Q: How does a small helical protein hold on to a surface where methionines and aromatic rings lie beside acidic side chains and exposed loop backbone? That is the problem posed by this site on the lysozyme inhibitor LprI-like N-terminal domain-containing protein from Xenorhabdus szentirmaii.

The target sequence is: MRILVIILLIFSTRVFSYEIDDRLDKCLGNDYTTLGMAACYAKAAGEWDNELNKEYQLILSSLDDNGKKTFKASQLAWVKYRDNYFEFLKNGYPGSGTMWRVFSAEERMNVVKQKVVSLQNLRESLSPK

The starting minibinder, 63 residues long, is: MTKEEKLEQLREEAAEFAADYERLRKRLIENGLGTPEIMERLSATYRKQVRIFAQAEEEIEKQ

A: It offers two helices, mixing nonpolar side chains with hydrogen-bonding and basic ones. All structures and outcomes here are computed, and none rests on measurement. Each trial mutates the best design so far, and its mutations carry forward only if the prediction improves.

Q: What does F17W/R41Y do to target engagement?

A: Engagement is predicted to be far weaker. Binder Phe17 originally lies against target Thr34, Thr98, Met99 and Val102, while binder Arg41 forms a salt bridge with target Glu107. The mutant has no reliable bound structure. Tryptophan may be too bulky and tyrosine lacks the positive charge, but their effects cannot be separated.

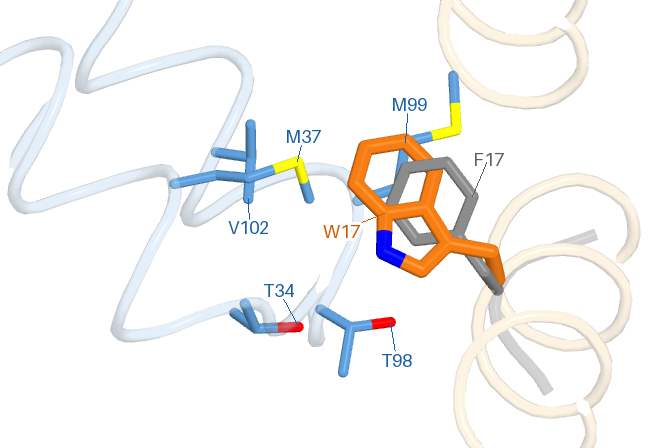
F17W is shown near target Thr34, Met37, Thr98, Met99 and Val102, with the old side chain gray, the new one orange and target residues blue. In every panel, a dashed line is a polar contact in that particular model; the description keeps to bonds found in a majority of the models.

Q: Does Y21I/F53M make a better or a worse binder?

A: A much worse one, by prediction. Yet binder position 21 still touches target Met99, and position 53 still grazes target Tyr32. Binder Ile52 loses target Tyr32, while binder Arg27 gains a hydrogen bond to the backbone of target Pro94. These small shifts do not explain so large a decline.

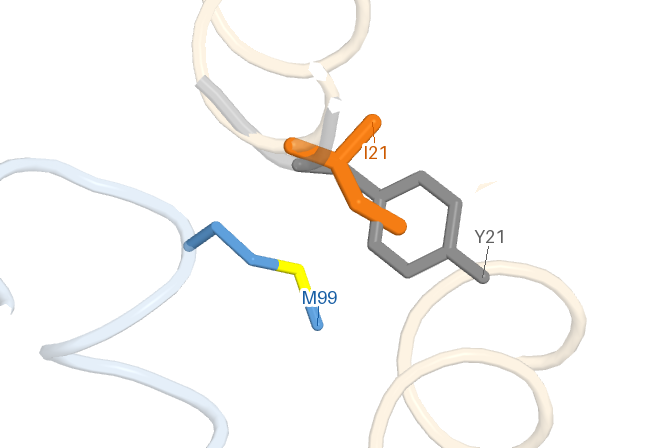
Y21I is shown beside target Met99.

Q: Does D20G/R41K tend to improve or spoil binding?

A: It is predicted to spoil it. Binder Asp20 rests against target Gly97 and Met99 and hydrogen-bonds to the backbone of target Thr98 and Met99. Glycine gives up those bonds, although binder Arg23 and Arg27 find new ones to the target's loop. Since binder Lys41 preserves the salt bridge to target Glu107, the missing aspartate is the likelier cause.

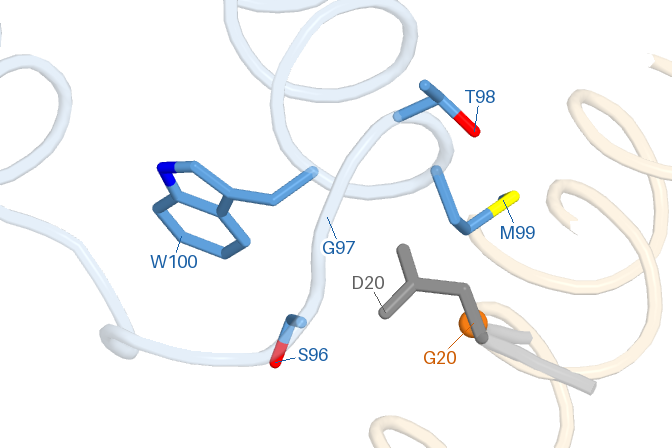
D20G is shown with the target stretch from Ser96 to Trp100.

Q: Does F17V/L42V compromise recognition of the target?

A: Yes, modelled recognition suffers. Of the phenylalanine's four partners, binder Val17 keeps only target Met99. Binder Val42 keeps target Phe103 but loses Met99, and binder Gln49 loses its hydrogen bond to the backbone of target Tyr32. Removing the broad ring plausibly costs more than a few new contacts elsewhere repay, though neither mutation is isolated.

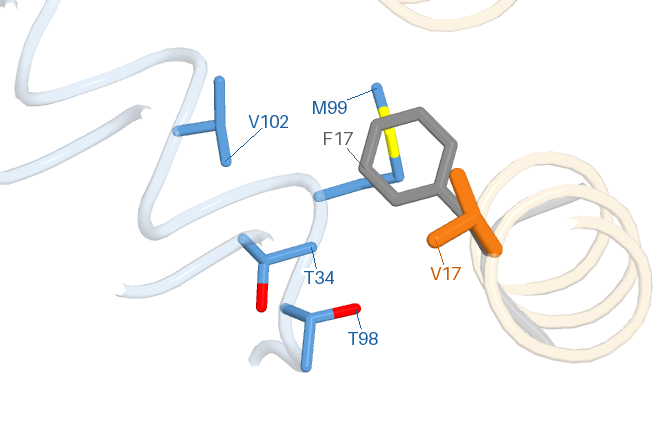
F17V is shown with target Thr34, Thr98, Met99 and Val102.

Q: Would leaving out D20G/Q49M mean missing a better binder?

A: No, predicted binding declines. Binder Met49 gives up glutamine's bond to the backbone of target Tyr32, keeps target Met37 and adds Val102. Binder Gly20 again lacks aspartate's hydrogen bonds. Two declines sharing D20G suggest that the carboxylate, a good acceptor for backbone amides, matters here.

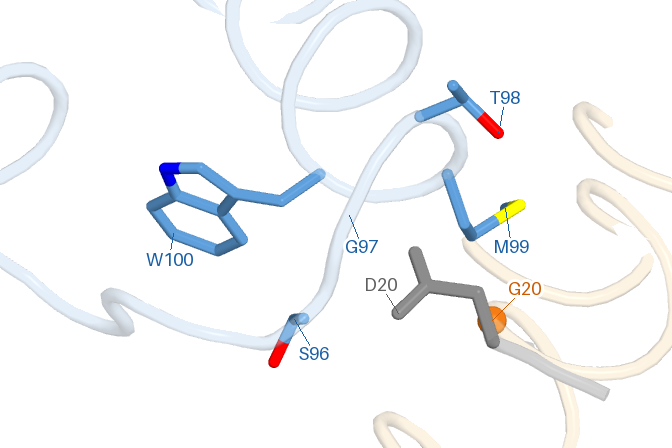
D20G is shown near target Ser96, Gly97, Thr98, Met99 and Trp100.

Q: After T45R/Q49V, how well does the design bind?

A: Less well than before, the prediction says. Binder Thr45 touches target Met99 and Phe103 and hydrogen-bonds to Glu106. Arginine stays against Phe103, bonds to its backbone and forms a salt bridge with Glu106, but leaves Met99. Binder Val49 keeps only target Met37, and binder Leu24 and Arg27 lose target Trp100 and Tyr93, respectively. The added charge pair may come at the expense of the wider fit.

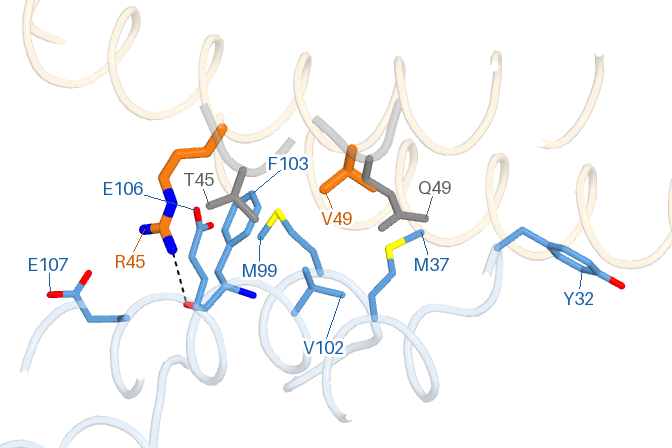
T45R/Q49V is shown with target Tyr32, Met37, Met99, Phe103 and Glu106.

Q: What follows for engagement from L24W/L42G?

A: Much weaker engagement is expected. In the starting design, binder Leu24 meets target Tyr93, Met99 and Trp100, and binder Leu42 meets target Met99 and Phe103. The mutant cannot be placed with confidence. Tryptophan could crowd the first patch, while glycine strips packing from the second and may loosen the helix.

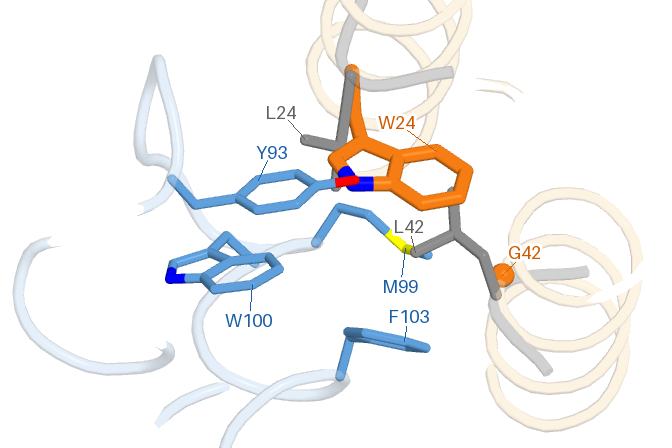
L24W/L42G is shown with target Tyr93, Met99, Trp100 and Phe103.

Q: Is the binder better or worse with R27I/I52V?

A: Worse, as computed. Binder Ile27 does not maintain arginine's contact with target Tyr93, though binder Leu33 picks up that ring. Binder Val52, one carbon smaller than isoleucine, retains target Tyr32 and Met37 but no longer reaches target Leu28. Shorter reach at either position could be responsible.

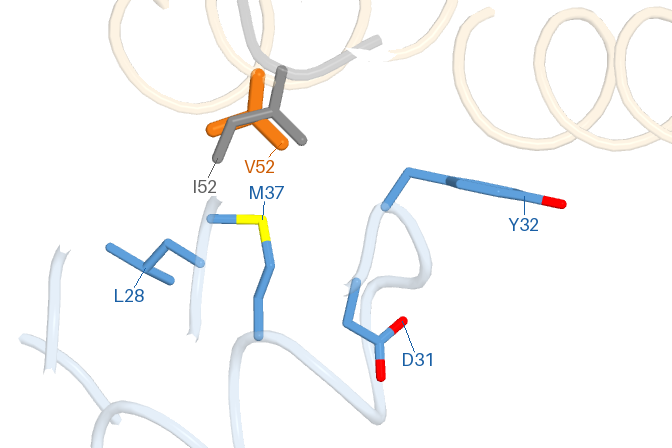
I52V is shown with target Leu28, Asp31, Tyr32 and Met37.

Q: Does R41M/I52N help or harm binding?

A: It harms predicted binding severely, leaving no dependable complex. Methionine cannot reproduce binder Arg41's salt bridge to target Glu107, and asparagine puts a polar amide where binder Ile52 meets target Leu28, Tyr32 and Met37. Each may be a chemical mismatch for its part of the site.

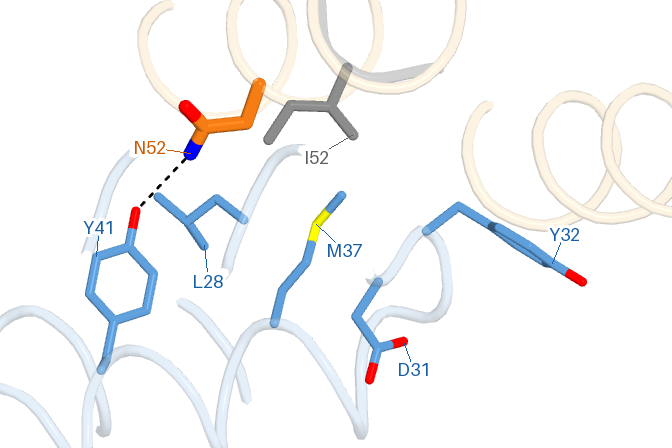
I52N is shown with target Leu28, Tyr32, Met37 and Tyr41.

Q: Is recognition affected by F53L/A56L?

A: Yes, it is predicted to be badly compromised. Binder Phe53 only brushes target Tyr32, while the small binder Ala56 sits against that ring. With no trustworthy placement of the mutant, the cause is uncertain: leucine may be too large at 56, or the phenylalanine may support the binder's own fold.

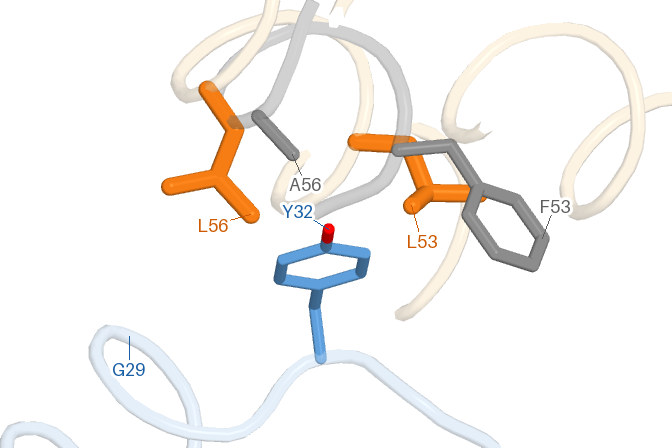
F53L/A56L is shown with target Gly29 and Tyr32.

Q: Would skipping A18D/D20I pass over a better binder?

A: No, expected binding falls sharply, and no clear binding arrangement emerges. Isoleucine cannot make binder Asp20's hydrogen bonds to the target backbone at Thr98 and Met99. Binder Ala18 has no lasting target contact, so an aspartate there is probably poorly placed to substitute and may destabilize the helix.

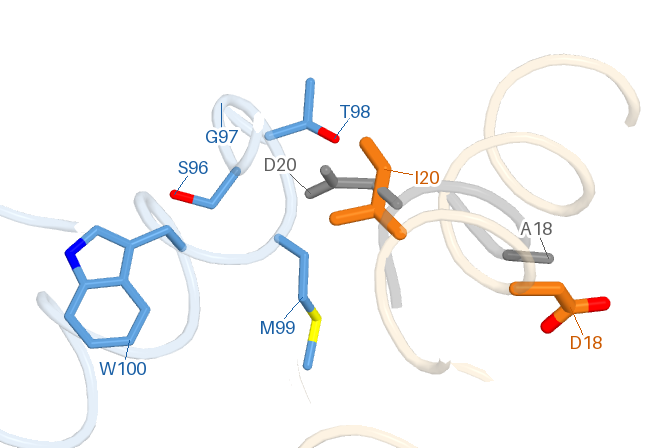
A18D/D20I is shown with target residues Ser96 through Trp100.

Q: How does binding stand after L24Y/N31F?

A: Far below the starting design in the prediction, with the bound position unresolved. Binder Asn31 originally just skims target Tyr93, whereas binder Leu24 nestles among target Tyr93, Met99 and Trp100. Both aromatic replacements at 24 accompany large declines, which suggests limited room, although each comes with a second mutation.

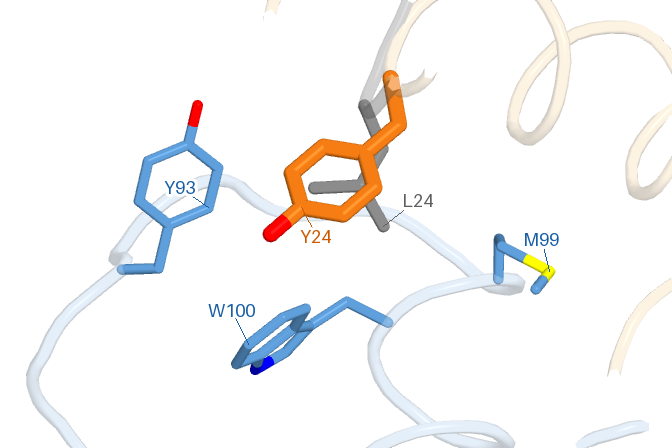
L24Y is shown with target Tyr93, Met99 and Trp100.

Q: What consequence does L10F/Q49E have for engagement?

A: Computed engagement is far weaker. Binder Leu10 leans on target Tyr32, and binder Gln49 bonds to that residue's backbone while touching target Met37. The mutant's contacts cannot be read reliably. Burying a negative charge beside methionine could be costly, as could fitting a larger ring against the tyrosine.

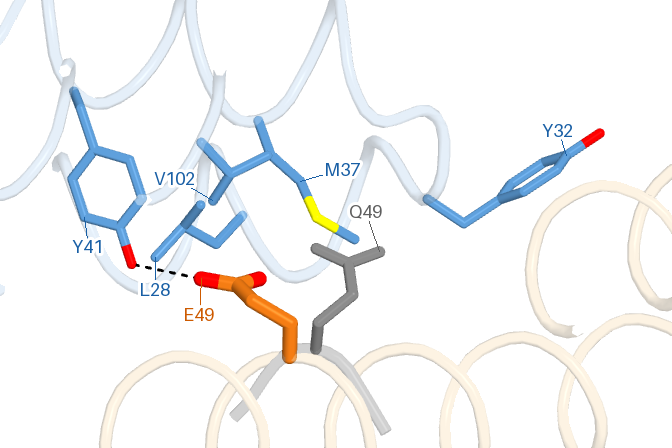
Q49E is shown with target Leu28, Tyr32, Met37, Tyr41 and Val102.

Q: Does Q9E/Q49M give a better or a worse binder?

A: Neither; predicted binding is comparable, so the starting design remains the best design so far. Binder position 9 makes no persistent contact either way. Binder Met49 trades the backbone bond for packing against target Tyr41 and Val102 while keeping Met37, and binder Asp20 loses target Met99 but gains a bond to Thr98. Methionine seems tolerated at 49, which further implicates the glycine in D20G/Q49M.

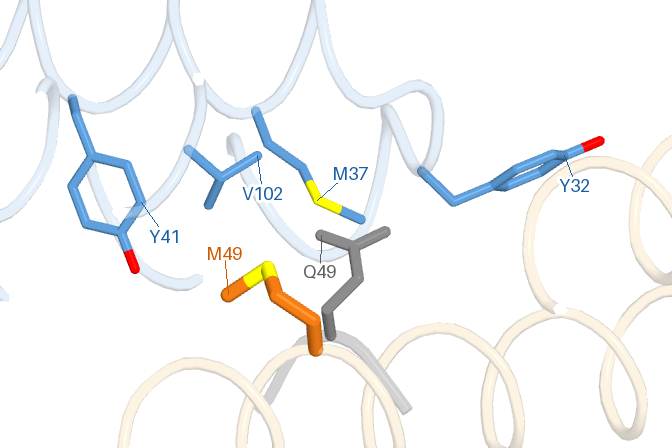
Q49M is shown with target Tyr32, Met37, Tyr41 and Val102.

Q: Is E13Q/T45N likely to improve binding or spoil it?

A: It spoils modelled binding by a wide margin, and no convincing complex forms. Binder Glu13 has only glancing contact with target Thr33 and Thr34. Binder Thr45 does more, touching target Met99 and Phe103 while bonding to Glu106. Asparagine may be unable to mimic that pairing of methyl and hydroxyl, though E13Q could contribute.

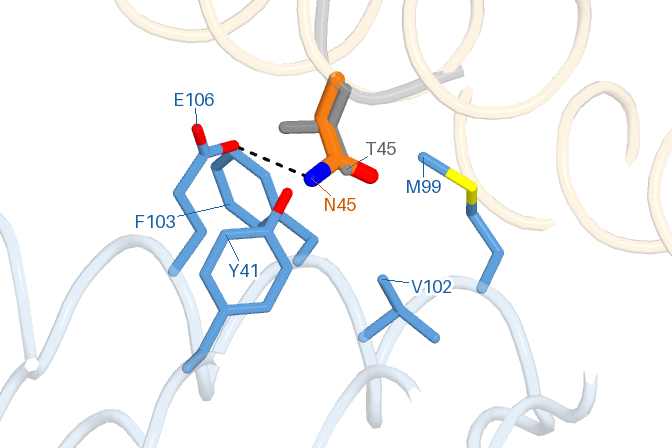
T45N is shown with target Met99, Val102, Phe103 and Glu106.

Q: Does L42V/Q49L compromise recognition?

A: No, predicted recognition improves, and this becomes the best design so far. Binder Leu49 forgoes the bond to target Tyr32 and lies against target Met37 and Val102, while binder Val42 keeps only target Phe103. Binder Phe17 gains target Met37, binder Leu33 gains target Phe88, and binder Asp20 adds a bond to target Thr98, although binder Ile52 loses target Tyr32 and Met37.

Leucine plausibly suits its nonpolar neighbors better than an amide does. Still, methionine reaches the same residues without a gain in Q9E/Q49M, so side-chain shape or the accompanying valine may matter too.

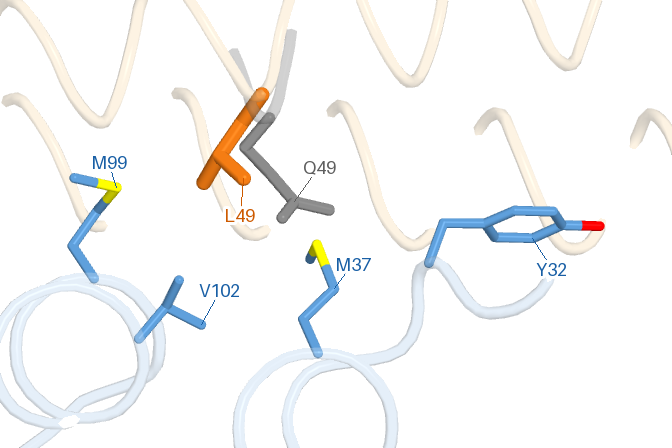
Q49L is shown with target Tyr32, Met37, Met99 and Val102.

Q: Would omitting Q9H/K62A mean missing a better binder?

A: Yes, it is predicted to bind better, so both mutations join L42V/Q49L in the best design so far. Neither binder position holds a steady contact with the target before or after, so the contacts do not explain the gain.

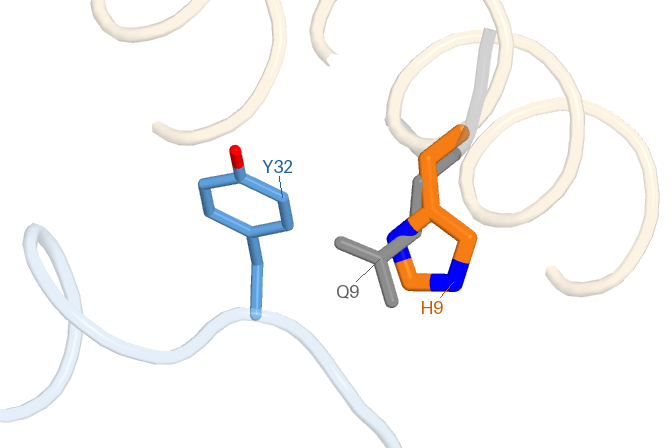
Q9H is shown with target Tyr32.

Q: With E13I/N31Q added, how well does it bind?

A: About as well as before, by prediction, so the pair is not kept. Binder Glu13, which by now rests on target Thr33, gives way to an isoleucine touching target Tyr32. Binder position 31 meets target Pro94 with either amide, and binder Leu33 loses target Tyr93. These changes appear to be minor or to cancel.

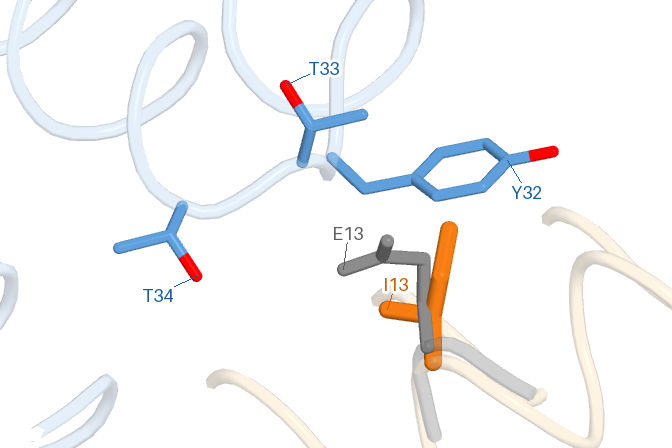
E13I is shown with target Tyr32, Thr33 and Thr34.

Q: Which design is best overall?

A: The one carrying Q9H/L42V/Q49L/K62A. It is predicted to be far better than the start, and its interface is modelled with confidence.

Its sequence is: MTKEEKLEHLREEAAEFAADYERLRKRLIENGLGTPEIMERVSATYRKLVRIFAQAEEEIEAQ

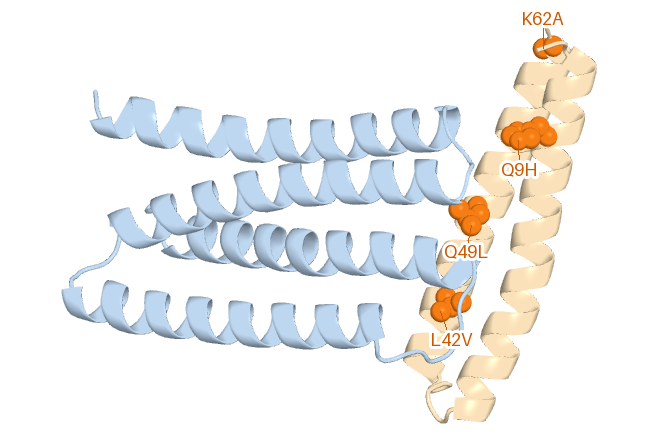
The whole final complex is shown with the target pale blue, the binder pale orange and the side chains of Q9H/L42V/Q49L/K62A as orange spheres.

Q: What does this target want from a binder?

A: The predictions favor a closely fitted nonpolar center. Binder Phe17, Tyr21, Leu24, Thr45 and Tyr46 surround target Met99. Leucine at binder position 49 covers target Met37 and Val102, paired with valine at 42 against target Phe103. Farther along, binder Ile52 reaches target Leu28, and binder Leu10, Phe53 and Ala56 meet target Tyr32.

They also favor polar groups with specific partners: binder Asp20 for the target backbone at Thr98 and Met99, a positive side chain at binder position 41 for target Glu107, and binder Thr45 and Lys48 for target Glu106.

Because every trial pairs two mutations, cautions about single positions remain inferences. On the binder, the predictions argue against resizing Phe17, removing Asp20, putting aromatics at 24, neutralizing 41, replacing Thr45 with arginine or asparagine, placing an acid at 49 or an amide at 52, enlarging Ala56, and giving up the rings at 21 and 53.